# Editing a nanobody against a bacterial DUF4440 protein

The target is a bacterial DUF4440 domain-containing protein, or possibly one domain of it: MLNVLTISEMTATRAAIIGLRTNNDFIAGSKAVLIQSLKEKMANGIAHFLFIKKSGEVREAWGTLNKSLVAKYINGRGVSREVFFTTAYFDVEKGAWRSFRWESIISIL

Starting nanobody, numbered sequentially along the chain: QVQLQESGGGLVQAGGSLRLSCAASERVKNALTMGWFRQGPGKEREFAAAIIIVFGRLYYADSVKGRFTISRDNDKNTVYLQMNSLKPDDTAVYYCAAVGPEESEDNDEDDDMDYWGQGTQVTVSS

Structure prediction before any mutation:
């Protein structure tokens, strides 16, 4: 079975990928745990967080994955960008789906 | 220069098959994942299939599971998408995409992929 079925397995996958991209296993573990926490917060409401764009610009985001809040914005083609090492969220300020690369996460505010 | 080059698109009757190929340049040969997206007429680009090279894991969109198969040839830096039992709804431009160990220099948006191909048209007639 090739599917990732547990939250701990997915966090381990994130840590491995972040480690490869940053060449830093300690930071990789920290960022992977941070993403797991962020996703849980977003499932339960709106989370406030920071990540860094490829340009070096810091992005401040208000995002959610809460089913009640995003119900009317789901189009049924919710492709998981996590296979491409990003986490998607509905950006409540922009009114649109956005994503961040896993290594780009800075903090939850 | 072209980092990902798709080929194998064309016109096919419903129920038919096509195999798409995506050749990666030397700069992309160490990609962590490669995959396929598609954009149908008047639709947004959507995920179709991916292989996470570092773990050997395969992922498919629900709309193509059981009909499409992604595979890779390590010796040729090439990823394939075998598309069987094609339907008119599969008509789209198919894009190869990759995530590398390093990010593309020219991406200044919130884009999830480091590299994109130019696309290849697949048209499925009834």
């Amino acid at each position: 079975m090739l599917n990732v079925l547990t939250i701990s397995e997915m966090t381990a996958t994130r840590a491995a990928i972040i480690g490869l991209r940053t060449n830093n296993d300690f930071i990789a573990g920290s960022k992977a745990v941070l993403i797991q926490s962020l996703k849980e917060k977003m499932a339960n409401g709106i989370a406030h967080f920071l990540f860094i764009k490829k340009s070096g610009e810091v992005r401040e985001a208000w995002g959610t994955l809460n089913k009640s809040l995003v119900a009317k914005y789901i189009n049924g083609r919710g492709v998981s960008r996590e296979v491409f090492f990003t986490t998607a969220y509905f950006d409540v300020e922009k009114g649109a789906w956005r994503s961040f690369r896993w290594e780009s996460i800075i903090s939850i505010l | 220069q072209v980092q990902l080059q798709e080929s194998g698109g064309g016109l096919v009757q419903a129920g038919g098959s096509l195999r798409l190929s995506c050749a990666a340049s030397e700069r992309v040969k160490n990609a962590l994942t490669m995959g396929w997206f598609r954009q149908g007429p008047g639709k947004e680009r959507e995920f179709a299939a991916a292989i996470i090279i570092v773990f050997g894991r395969l992922y498919y969109a629900d709309s193509v599971k059981g009909r499409f198969t992604i595979s890779r040839d390590n010796d040729k830096n090439t990823v394939y998408l075998q598309m069987n039992s094609l339907k008119p709804d599969d008509t789209a431009v198919y894009y190869c995409a990759a995530v590398g160990p390093e990010e593309s220099e020219d991406n200044d948006e919130d884009d999830d992929m480091d590299y994109w191909g130019q696309g290849t048209q697949v048209t499925v007639s009834s």

All structures and binding changes here were predicted by computer, not measured in the lab.

1. P101L+M113I changed CDR3 of the starting design, which had no reliable pose from which to read contacts. The mutant was expected to be a stronger binder and became the best design so far. L101 packed against target L20 and R21, and I113 against target F84. Both branched, nonpolar side chains plausibly helped anchor the loop.

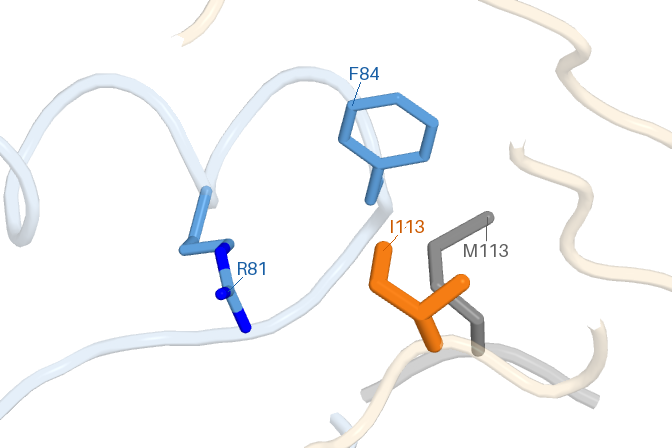
M113I near target R81 and F84, with the old side chain gray, the new one orange and target residues blue. Dashes in these pictures mark polar contacts in a single prediction; the description keeps to bonds found in a majority of the models.

2. In V54D+Y59L+D112I, V54 of CDR2 had grazed target I17 and L20, while Y59 had rested on target L2 and V83. In CDR3, D112 had packed against target T86 and hydrogen-bonded to target S99 and the F100 backbone. A much weaker binder was expected, with no dependable pose. Charge beside a greasy patch, or a branched residue at 112, may have been responsible.

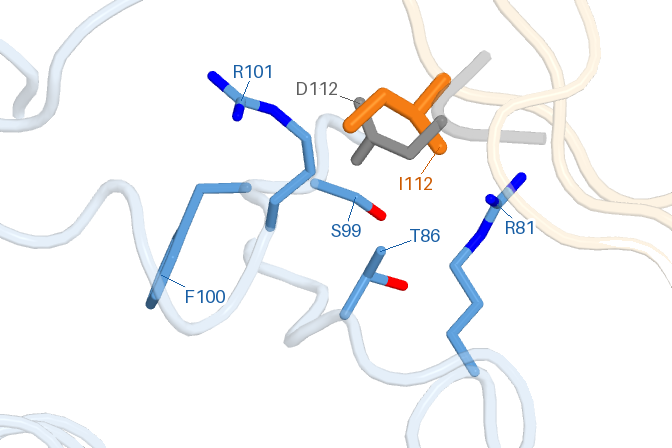
D112I with target R81, T86, S99, F100 and R101.

3. G100F+E103D+I113Y altered I113, which lay on target F84, and G100, whose backbone hydrogen-bonded to target R21. Binder E103 had contacted target K54 and formed a salt bridge with R101, close to the target's own E103. This mutant was expected to bind far more weakly and could not be placed reliably. The added rings may have crowded the interface.

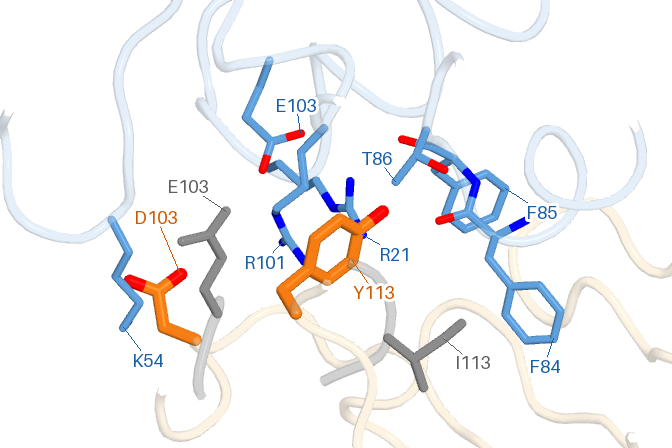
I113Y and E103D laid onto the earlier pose, with target K54, F84, F85 and R101.

4. Y59F+E109Q removed the hydroxyl from Y59, beside target L2 and V83, and the charge from E109, which formed salt bridges with target K53 and R59. Expected binding was about the same, and the edits were not kept. F59 packed on target L5 and V83, while Q109 made no lasting contact. Binder D112 paired with target K53 instead, perhaps compensating.

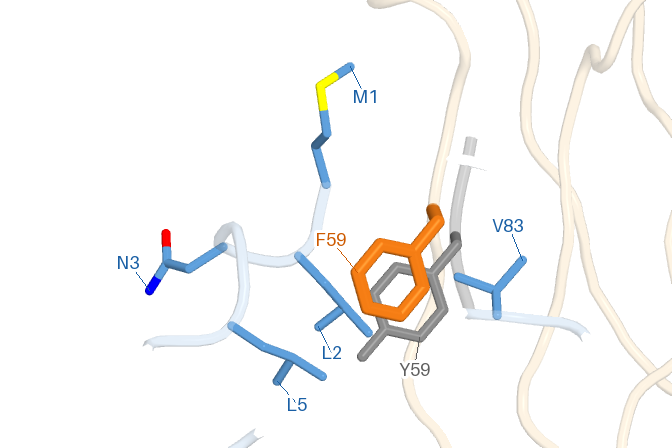
Y59F with target L2, L5 and V83.

5. L32V+Y59W shortened the CDR1 leucine resting on target F85 and enlarged the ring against target L2 and V83. The mutant was expected to be a much weaker binder. No clear pose emerged, so valine falling short and tryptophan fitting poorly both remained possible causes.

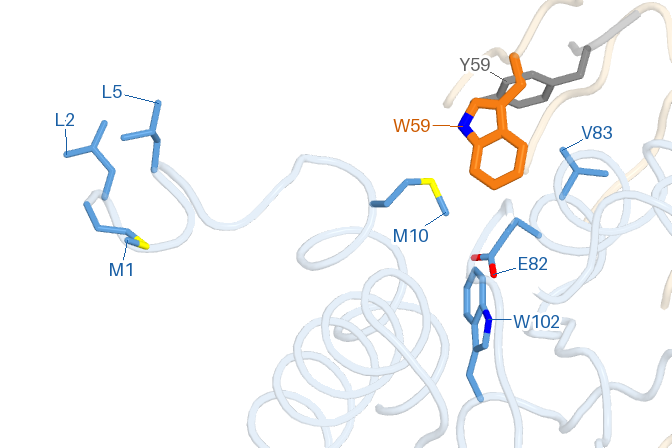
Y59W with target L2, L5, V83 and W102.

6. G100K+L101N replaced the glycine bonded to target R21 and the leucine packed on target L20 and R21. Far weaker binding was expected, and the pose became uncertain. Lysine would bring positive charge toward an arginine, while asparagine would give up nonpolar packing.

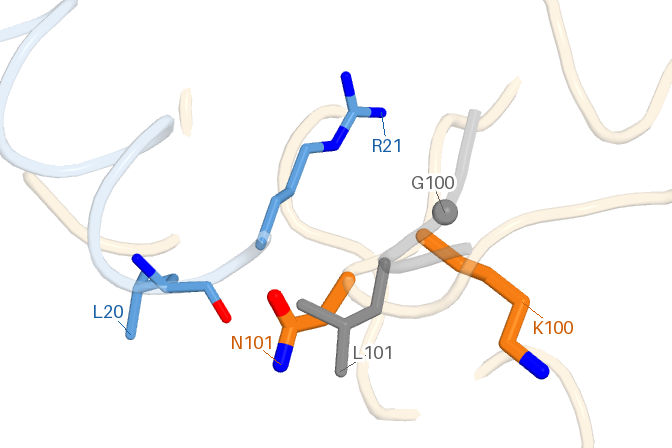
L101N and G100K with target L20 and R21.

7. T33Y+E103D+S104Y changed T33 of CDR1, which hydrogen-bonded to the target's V83 backbone and packed on F84 and F85. Binder E103 had engaged target K54 and R101, while S104 had no regular partner. The result was expected to be a weaker binder and lacked a trustworthy pose. Tyrosine may have been too large for threonine's niche, though the other edits could also have mattered.

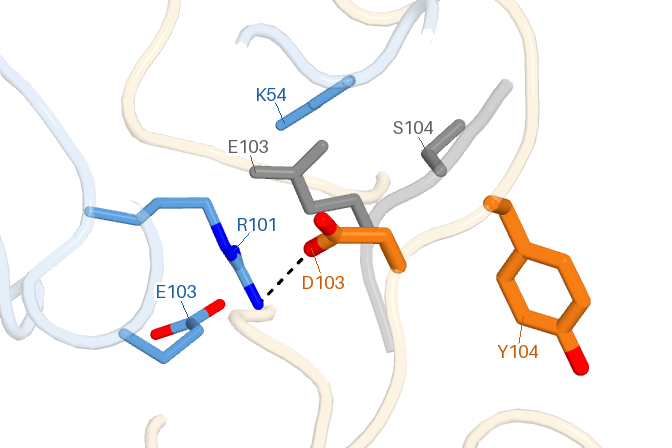
E103D and S104Y with target K54, R101 and E103.

8. Y59N+D110H replaced the ring on target L2 and V83 and the aspartate paired with target R98. Expected binding hardly changed, and the best design so far stayed. N59 still touched target V83, and H110 hydrogen-bonded to target R98. Apparently neither the ring nor that salt bridge was essential.

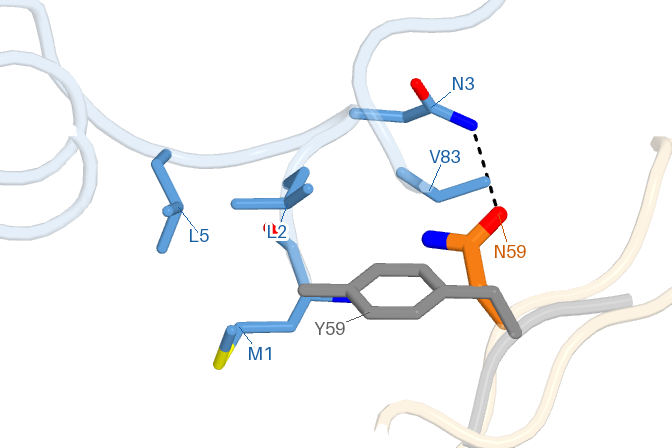
Y59N with target L2, L5 and V83.

9. L58I+L101P+D112G edited L58, which had no consistent contact, L101 on target L20 and R21, and D112 against target T86, S99 and F100. The mutant was expected to be a weaker binder. I58 found no partner, P101 only brushed target L20 and R21, and G112 made just faint contacts. Binder D110 also lost its salt bridge with target R98. Giving up leucine's packing was one plausible cost.

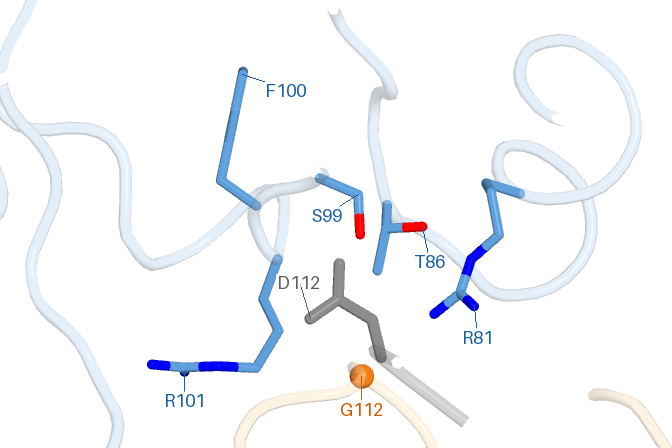
D112G with target R81, T86, S99, F100 and R101.

10. L32Y+E105F+D110W placed aromatic rings where L32 had met target F85, E105 had skimmed target K54 and D110 had paired with target R98. A far weaker binder was expected, with no settled pose. Added bulk and lost negative charge probably suited this basic surface poorly.

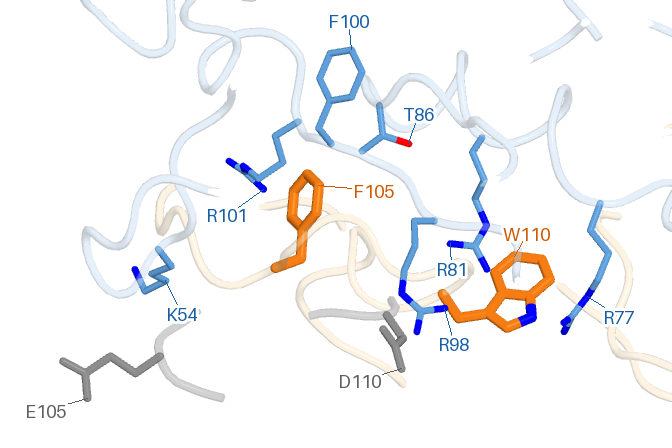
D110W and E105F laid onto the earlier pose, with target K54, R81, R98 and R101.

11. Y59F+S104R+D114E changed Y59 on target L2 and V83, the unpartnered S104, and D114, which formed a salt bridge with target R101. This mutant was expected to bind much more weakly and had no reliable pose. Since Y59F had been tolerated in mutant 4, suspicion fell on the added positive charge at 104 or the longer acid at 114.

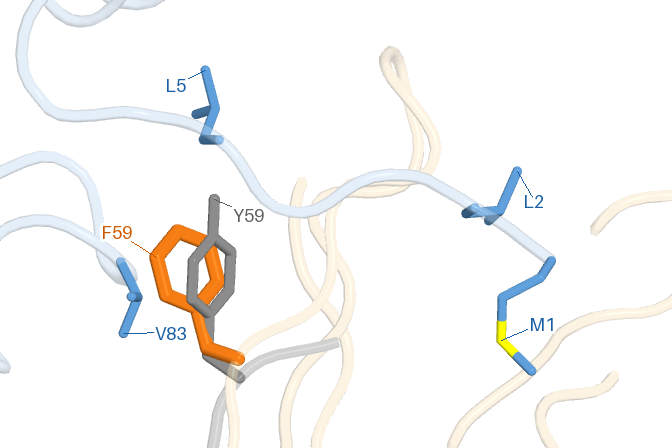
Y59F with target M1, L2, L5 and V83.

12. L32Q+S104I made the residue on target F85 polar and put a branched, nonpolar one at the uncontacted position 104. Much weaker binding was expected, without a clear pose. Glutamine would probably cover the target's phenylalanine less well than leucine, although S104I may have contributed.

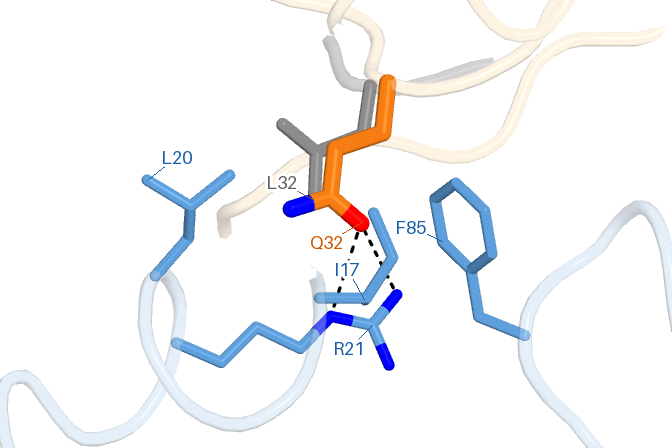
L32Q with target I17, L20, R21 and F85.

13. L32V+E103K shortened the leucine on target F85 and reversed the charge facing target K54 and R101. The mutant was expected to be a far weaker binder and could not be positioned with confidence. Repulsion was plausible, but L32V had also appeared in mutant 5, so lysine could not be blamed alone.

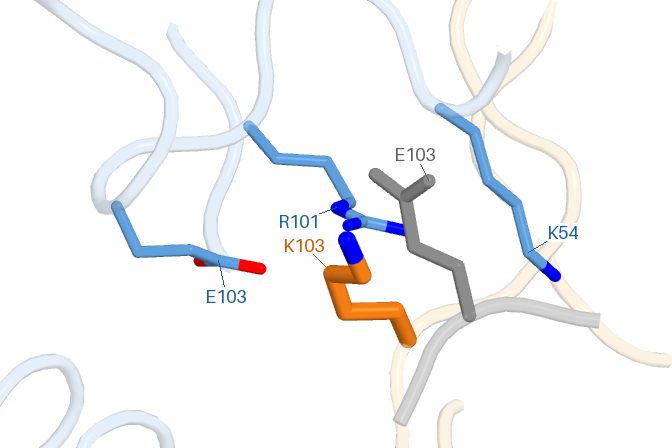
Binder E103K with target K54, R101 and E103.

14. I52D+D112G replaced the CDR2 isoleucine on target F85 and the aspartate hydrogen-bonded to target S99 and F100. A stronger binder was expected, and this became the best design so far. D52 still packed on target F85, while G112 lightly touched target R81, T86 and S99. Binder L32 gained packing on target L20, and V54 on target I17, suggesting that the interface had resettled. The contacts did not explain why aspartate suited position 52. D112G had also appeared in mutant 9, so its own effect stayed unclear.

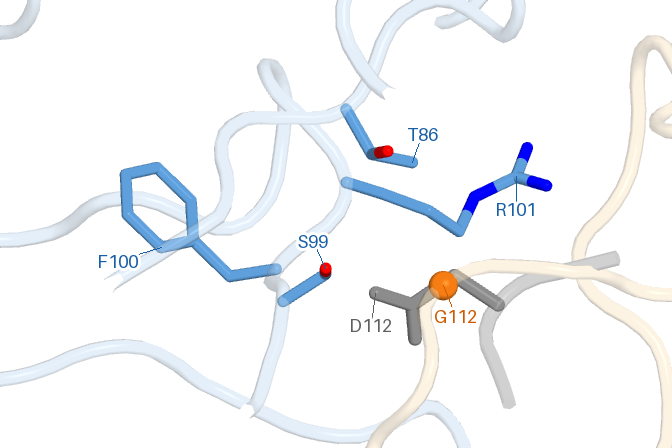
D112G with target T86, S99, F100 and R101.

15. S104A+N107G+E109D trimmed CDR3 residues that only grazed target K54, K53 and R98, respectively. The mutant was expected to be a weaker binder. A104 still brushed target K54, G107 had no steady partner, and D109 formed a salt bridge with target R59. However, the G100 backbone lost a hydrogen bond to target R101, so a shift in the loop may have outweighed the new charge pair.

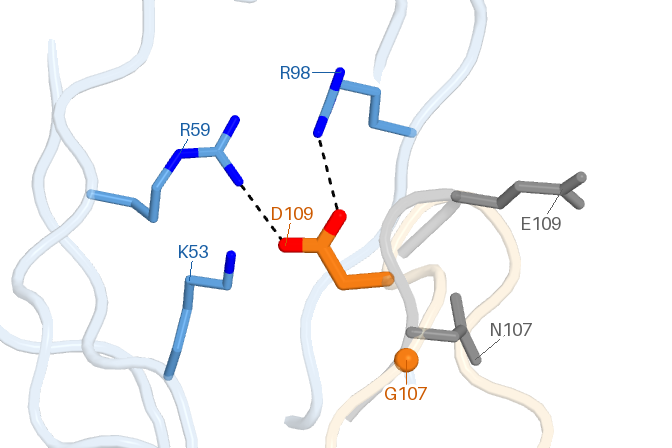
E109D and N107G, with the old binder laid onto the new pose beside target K53, R59 and R98.

16. E103P+S104A+N107G changed binder E103, which by then formed a salt bridge with target K53, hydrogen-bonded to K54 and packed on K54 and R101. S104 and N107 had lightly touched target K54 and K53, respectively. This mutant was expected to be a stronger binder and was kept. P103 retained the packing, and G107 grazed target K54. The backbones of A104 and E105 hydrogen-bonded to that lysine, and E109 bonded to its backbone. Proline may have shaped the loop for these bonds, though the contrast with mutant 15 could also reflect keeping E109.

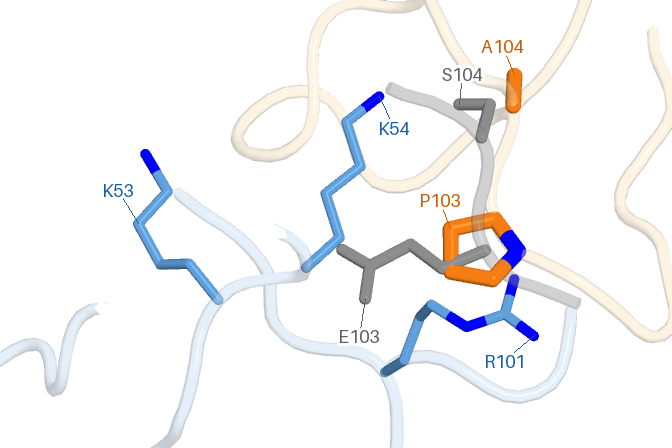
E103P and S104A with target K53, K54 and R101.

Mutant 16 was the best design overall, carrying I52D+P101L+E103P+S104A+N107G+D112G+M113I. It had a confidently modelled interface and was expected to be a far stronger binder than the start.

Final sequence: QVQLQESGGGLVQAGGSLRLSCAASERVKNALTMGWFRQGPGKEREFAAAIDIVFGRLYYADSVKGRFTISRDNDKNTVYLQMNSLKPDDTAVYYCAAVGLEPAEDGDEDDGIDYWGQGTQVTVSS

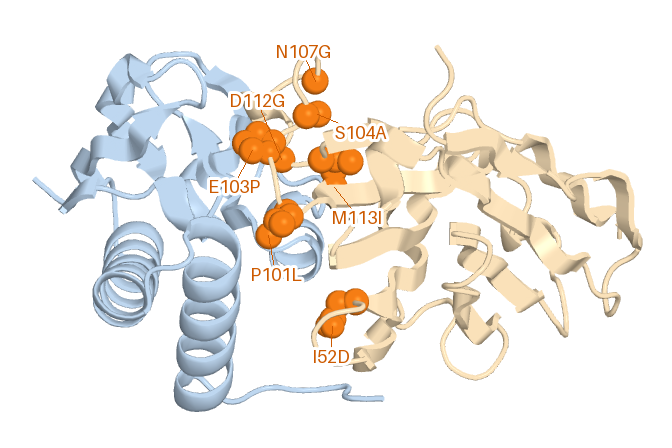
The final complex, with the target pale blue, the binder pale orange and side chains that differ from the start as orange spheres.

For this target, the predictions favored nonpolar cover over V83, F84 and F85. Binder T33, F37, F47, A50, V99 and I113 surrounded target F84, and T33 also hydrogen-bonded to the target's V83 backbone. Leucines at binder positions 32 and 101 covered target L20 and R21, while V54 and F55 met target I17. Position 59 was more forgiving, accepting phenylalanine or asparagine in some combinations.

Along the target's basic surface, the predictions favored an acidic CDR3 with accessible backbone groups. Binder E109 paired with target K53, D110 with R59 and R98, D111 with R81, and D114 with R101, although not every salt bridge appeared essential. Glycine at 100, proline at 103 and alanine at 104 accompanied backbone hydrogen bonds to target R21, R101 and K54.

The predictions argued against replacing binder L32, G100 or L101, adding lysine or arginine to CDR3, and putting bulky residues at 33, 104, 110 or 113. Because every mutant combined edits, these preferences were inferred from patterns across mutants rather than established residue by residue.